Fitting a nanobody to an acidic face of a Clostridium sigma factor

A protein surface that mixes carboxylates with aromatic rings poses an awkward chemical problem. Covering the rings is usually favorable, but covering an acid strips away water that something must replace. The target here, a sigma factor from Clostridium (possibly one domain of it), offers just such a mixture on its helices.

The target sequence: MNDKEVVRCLKEREQKGIEILIDKYGKLIYGVIKYTINKKDSESDFEDIFYEVLMKIWDSIIEYDEEKSVLRNFIISITKYTAI

The starting nanobody (VHH): EVQLLESGGGEVQPGGSLRLSCAASGFTLSDYIMSWYRQAPGKQREWVSVILRSGRTLYAESVKGRFTISRDNAKNTLYLQMSSLRAEDTAVYYCAKLAEGSYYFRESDYDYWGQGTLVTVKP

Numbering runs sequentially along each chain rather than following an antibody scheme. All structures and binding outcomes here are computed, not measured. Each candidate is made by mutating the running best, initially the starting nanobody, and is ranked against it.

1. Tyr103→Lys/Arg106→His leaves the binder's predicted hold on the target looser. In the binder's CDR3 loop, Tyr103 lies against target Tyr30, Phe46 and Glu47, while Arg106 rests on target Glu19 and Ile22 and forms a salt bridge with Asp23. The candidate cannot be placed reliably on the target. Losing either the ring or the charge pair could be responsible.

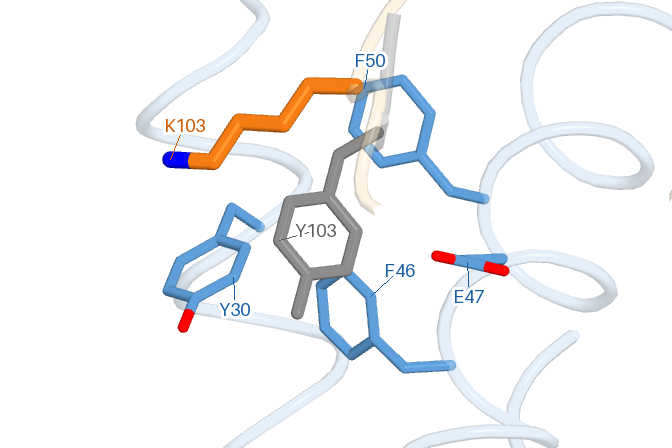
Tyr103→Lys overlaid on the earlier pose, with the old side chain gray, the new one orange, and target Tyr30, Phe46, Glu47 and Phe50 blue. Throughout, dashed lines are the polar contacts of just the one model drawn; some don't hold up in repeat predictions, and the text doesn't count them.

2. I'd call Tyr104→Ala a loser for predicted binding. This CDR3 tyrosine covers target Ile22, Gly26 and Phe50, where the glycine's lack of a side chain leaves room for a ring. No dependable pose emerges with alanine, suggesting that the starting arrangement relies on having this patch filled.

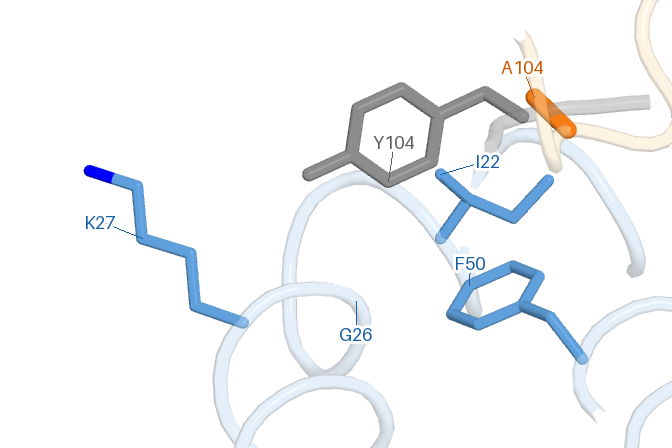
Tyr104→Ala overlaid on the earlier pose, near target Ile22, Gly26, Lys27 and Phe50.

3. After Ser102→Gly, modelled binding deteriorates. The serine, also in CDR3, only grazes target Glu47, and the candidate's placement is uncertain, so contacts do not explain the result. Glycine may make the loop more flexible and costlier to order.

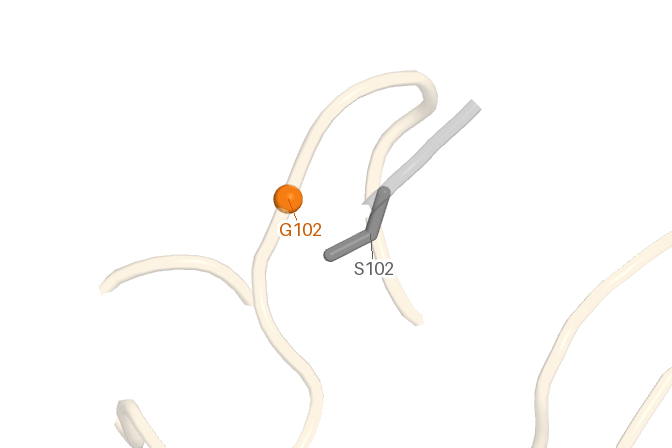
Ser102→Gly, with no target residue close enough to draw.

4. Leu58→Phe/Tyr104→Ala makes the predicted hold far tighter, and the pair is carried forward as the running best. In CDR2, Leu58 touches target Tyr51 and Met55; phenylalanine keeps both and also reaches Glu52. Binder Ala104 gives up the tyrosine's patch and instead meets target Tyr51, with a backbone hydrogen bond. Elsewhere, binder Glu61 gains a salt bridge to target Arg13 and a hydrogen bond to target Trp58, while binder Arg53 and Ser54 lose backbone hydrogen bonds to target Asp48. Since Tyr104→Ala alone ranks worse, Phe58 appears to make the difference, perhaps by reseating the binder. Whether the alanine helps in its company is unresolved.

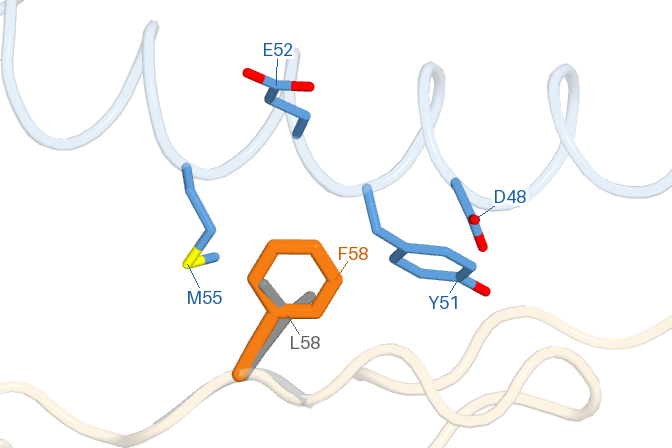
Leu58→Phe, with the old binder overlaid on the new pose, beside target Asp48, Tyr51, Glu52 and Met55.

5. I'd call Arg53→Phe a heavy loser for computed binding. This CDR2 arginine forms a salt bridge with target Glu47, and the candidate has no trustworthy pose. A neutral ring cannot compensate a carboxylate, which probably accounts for the drop.

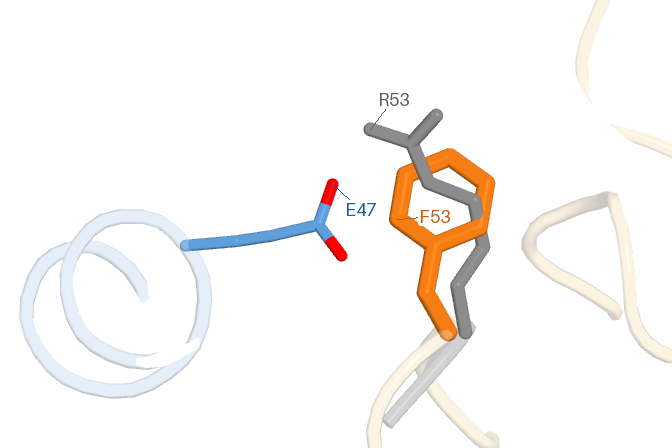
Arg53→Phe overlaid on the earlier pose, beside target Glu47.

6. With Ile33→Thr, predicted binding improves, and this becomes the running best. The CDR1 isoleucine presses a hydrocarbon against target Glu47. Threonine is similarly branched but donates a hydrogen bond to that acid, plausibly repaying some of the cost of displacing its water. Binder Trp47 and Val50 also gain contact with target Tyr51, and binder Arg53 adds a salt bridge to target Glu43. In exchange, binder Ala104 lets go of target Tyr51, and binder Tyr103 of target Ile22.

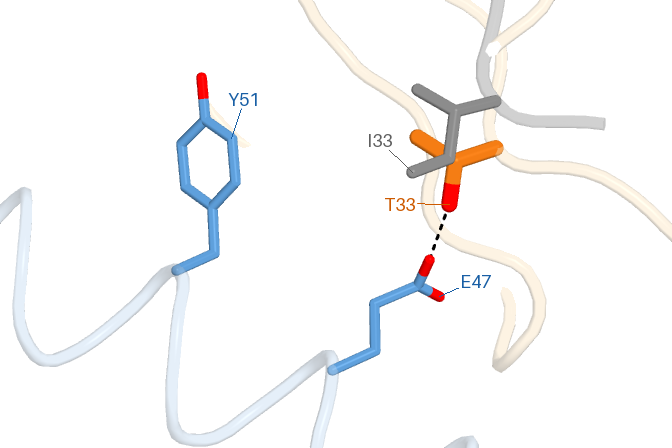
Ile33→Thr with target Glu47 and Tyr51.

7. Arg53→Tyr leaves the modelled grip far looser. The arginine now pairs with both target Glu43 and Glu47, and also makes a backbone hydrogen bond to Glu47. Tyrosine merely leans on target Ser44 and Glu47. Its hydroxyl seems a poor substitute for a positive charge between two acids.

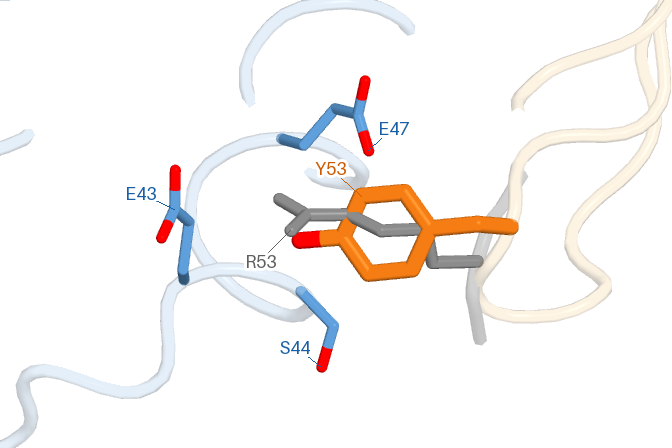
Arg53→Tyr with target Glu43, Ser44 and Glu47.

8. I'd count Phe58→Tyr/Glu107→Asn as a loss for predicted binding. Binder Tyr58 retains target Tyr51 and Met55 but loses Glu52. In CDR3, Asn107 removes a like-charge pairing with target Glu19, yet also gives up a backbone hydrogen bond to it. Binder Phe105 picks up target Leu54, apparently too little compensation. Either mutation could carry the cost.

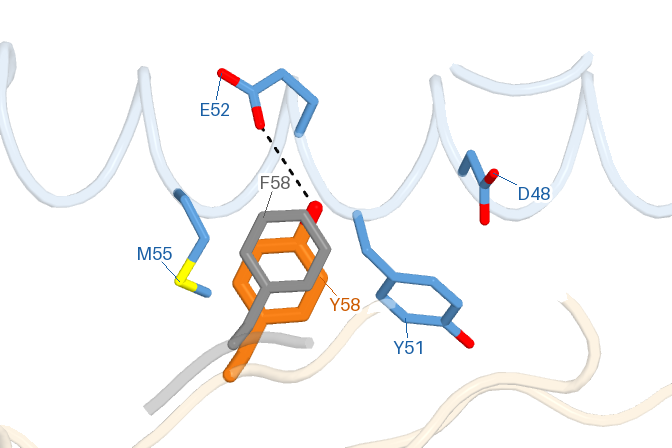
Phe58→Tyr with target Asp48, Tyr51, Glu52 and Met55.

9. After Arg53→Phe, this time alongside Thr33, computed binding deteriorates sharply. The ring sits against target Glu43, Ser44 and Glu47, but the salt bridges and backbone hydrogen bond are gone. As with tyrosine, occupying the space seems insufficient when the acids lose their countercharge.

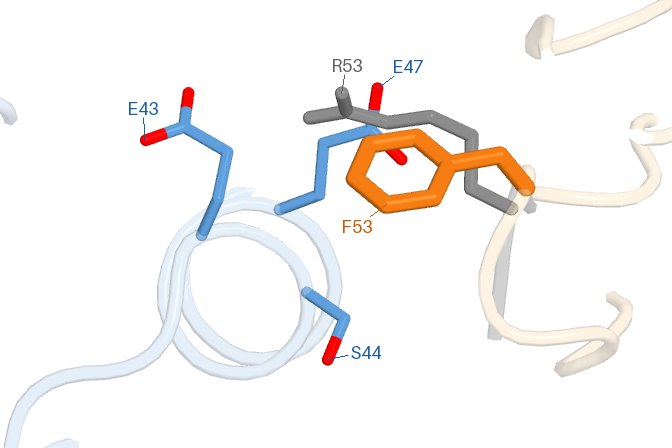
Arg53→Phe with target Glu43, Ser44 and Glu47.

10. Leu52→Tyr/Arg106→His greatly loosens the predicted hold. Leu52 of CDR2 nestles against target Glu47, Asp48 and Tyr51, where tyrosine may be too bulky. Histidine, shorter than arginine and mostly neutral, is unlikely to preserve the bridge to target Asp23. The candidate has no reliable pose, and the two effects cannot be separated.

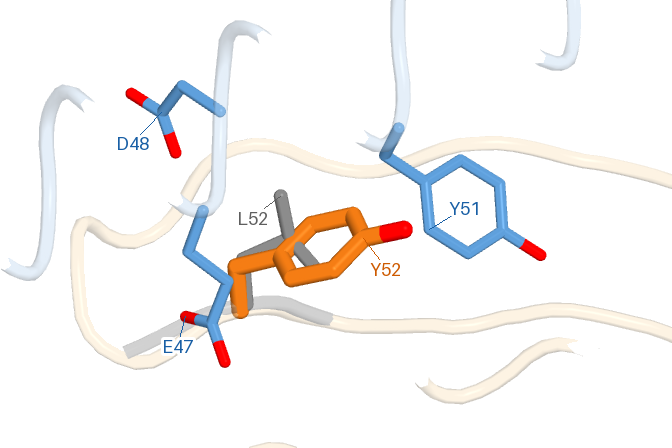
Leu52→Tyr overlaid on the earlier pose, near target Glu47, Asp48 and Tyr51.

11. I'd call Phe58→Met/Tyr103→Phe a big loser for modelled binding. Binder Met58 keeps only target Met55, losing Tyr51 and Glu52. Binder Tyr103 spans target Tyr30 and Phe50 in the running best, whereas phenylalanine touches only Phe50. Binder Trp47 and Val50 also come away from target Tyr51. The thinner packing around that ring is a plausible cause, though neither mutation is isolated.

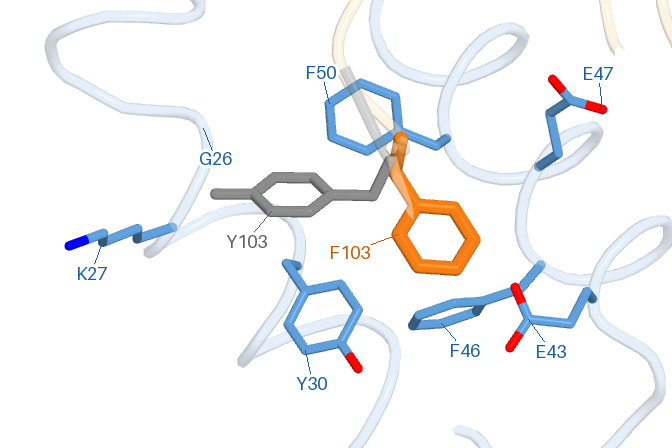
Tyr103→Phe with nearby target residues, including Tyr30, Phe46 and Phe50.

12. Following Ser54→Gly, expected binding weakens. The CDR2 serine hydrogen-bonds to target Asp48, while glycine only brushes target Ser44. The small hydroxyl appears to be a useful partner for the acid, although added loop flexibility could also matter.

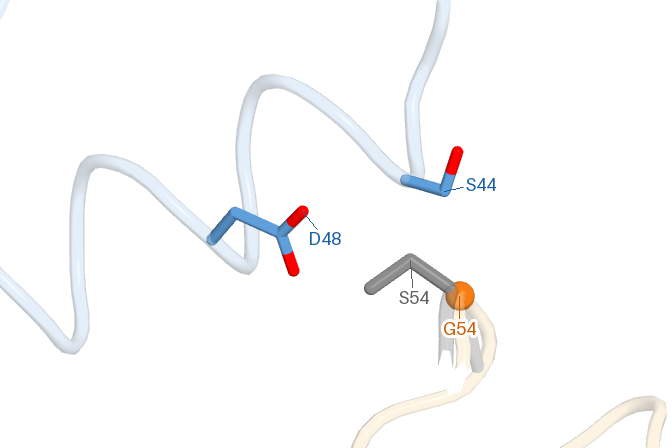
Ser54→Gly with target Ser44 and Asp48.

13. Phe58→Gln leaves the computed hold far looser. Glutamine still reaches target Tyr51 and Met55 but misses Glu52, and binder Trp47 loses its contact with Tyr51. This single mutation suggests that the patch prefers a broad, nonpolar ring to a flexible amide.

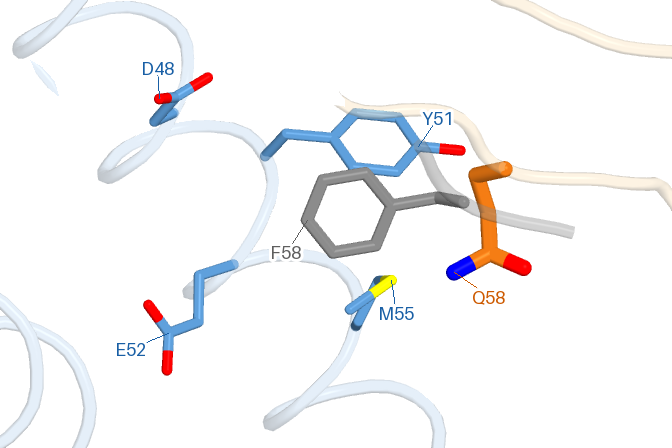
Phe58→Gln with target Asp48, Tyr51, Glu52 and Met55.

14. I'd rate Arg106→Phe a major loss for predicted binding. Arginine does two jobs here, lying along target Glu19 and Ile22 while pairing its charged tip with Asp23. Phenylalanine could at most supply the packing, which may be why no convincing pose is found.

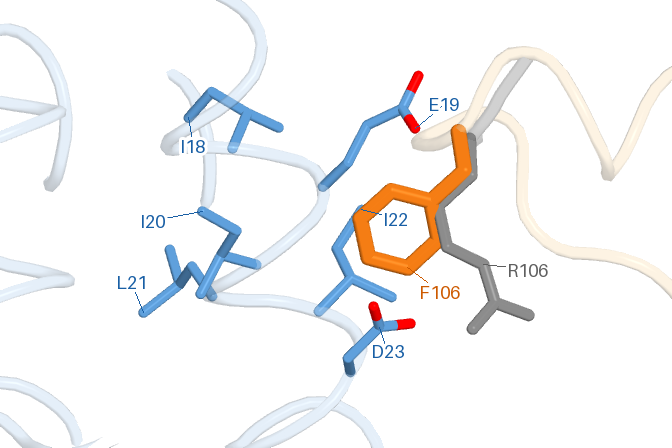
Arg106→Phe overlaid on the earlier pose, near target residues including Glu19, Ile22 and Asp23.

15. After Arg56→Phe/Phe58→Met, modelled binding falls steeply. Arg56 of CDR2 rests on target Asp48 and forms a salt bridge with Glu52, which binder Phe58 also touches along with target Tyr51 and Met55. The new contacts are uncertain. A charge pair and its neighboring ring disappear together, so either loss may contribute.

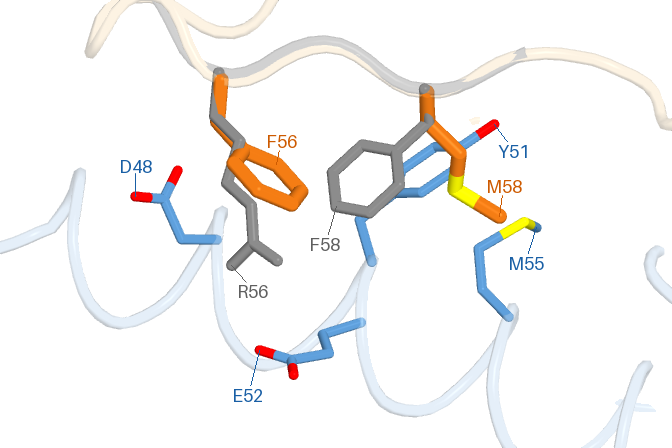
Arg56→Phe/Phe58→Met overlaid on the earlier pose, near target Asp48, Tyr51, Glu52 and Met55.

16. Tyr103→Ile leaves the predicted hold about as it was, and the running best keeps its tyrosine. Isoleucine maintains contact with target Tyr30 while dropping Phe50. An aromatic ring therefore seems optional here, perhaps provided that something still covers Tyr30.

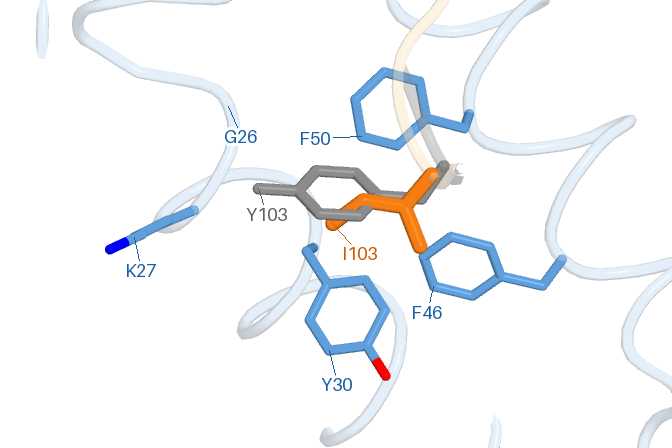
Tyr103→Ile with target Gly26, Lys27, Tyr30, Phe46 and Phe50.

17. I'd call Arg56→Tyr a heavy loser for expected binding. It removes the side chain that lies over target Asp48 and pairs with Glu52, and the candidate cannot be positioned with any certainty. With binder Phe58 intact, the loss traces to position 56 itself, most likely to its missing charge.

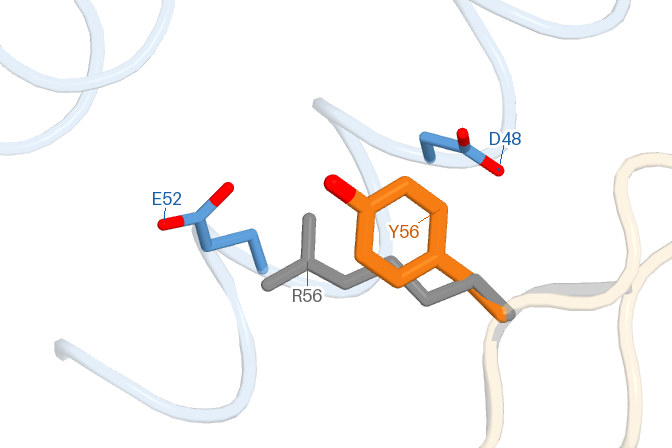
Arg56→Tyr overlaid on the earlier pose, beside target Asp48 and Glu52.

The best design overall is candidate 6, which carries Ile33→Thr/Leu58→Phe/Tyr104→Ala. Its predicted binding is far better than that of the start, and its interface is modelled with confidence.

Its sequence: EVQLLESGGGEVQPGGSLRLSCAASGFTLSDYTMSWYRQAPGKQREWVSVILRSGRTFYAESVKGRFTISRDNAKNTLYLQMSSLRAEDTAVYYCAKLAEGSYAFRESDYDYWGQGTLVTVKP

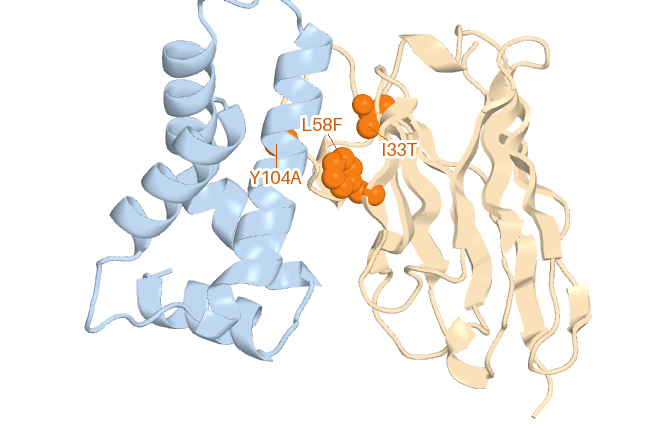
The whole final complex, with the target pale blue, the binder pale orange, and the side chains of Thr33, Phe58 and Ala104 as orange spheres.

The predictions favor a binder that surrounds target Tyr51 with nonpolar side chains and gives the nearby acids polar partners. Binder Trp47, Val50, Leu52, Phe58 and Phe105 supply the packing. Phenylalanine is the favored residue at position 58, and the only one seen there to reach target Tyr51, Glu52 and Met55 together. Binder position 103 accepts tyrosine or isoleucine against target Tyr30, and position 104 can be small when Phe58 is present.

Around that core, the models favor arginine at binder position 53 for target Glu43 and Glu47, at 56 for target Glu52, and at 106 for target Asp23. Small hydroxyl residues suit binder positions 33 and 54, facing target Glu47 and Asp48. The predictions argue most strongly against trading those arginines for aromatic rings or Phe58 for glutamine, and also disfavor glycine at binder positions 54 and 102.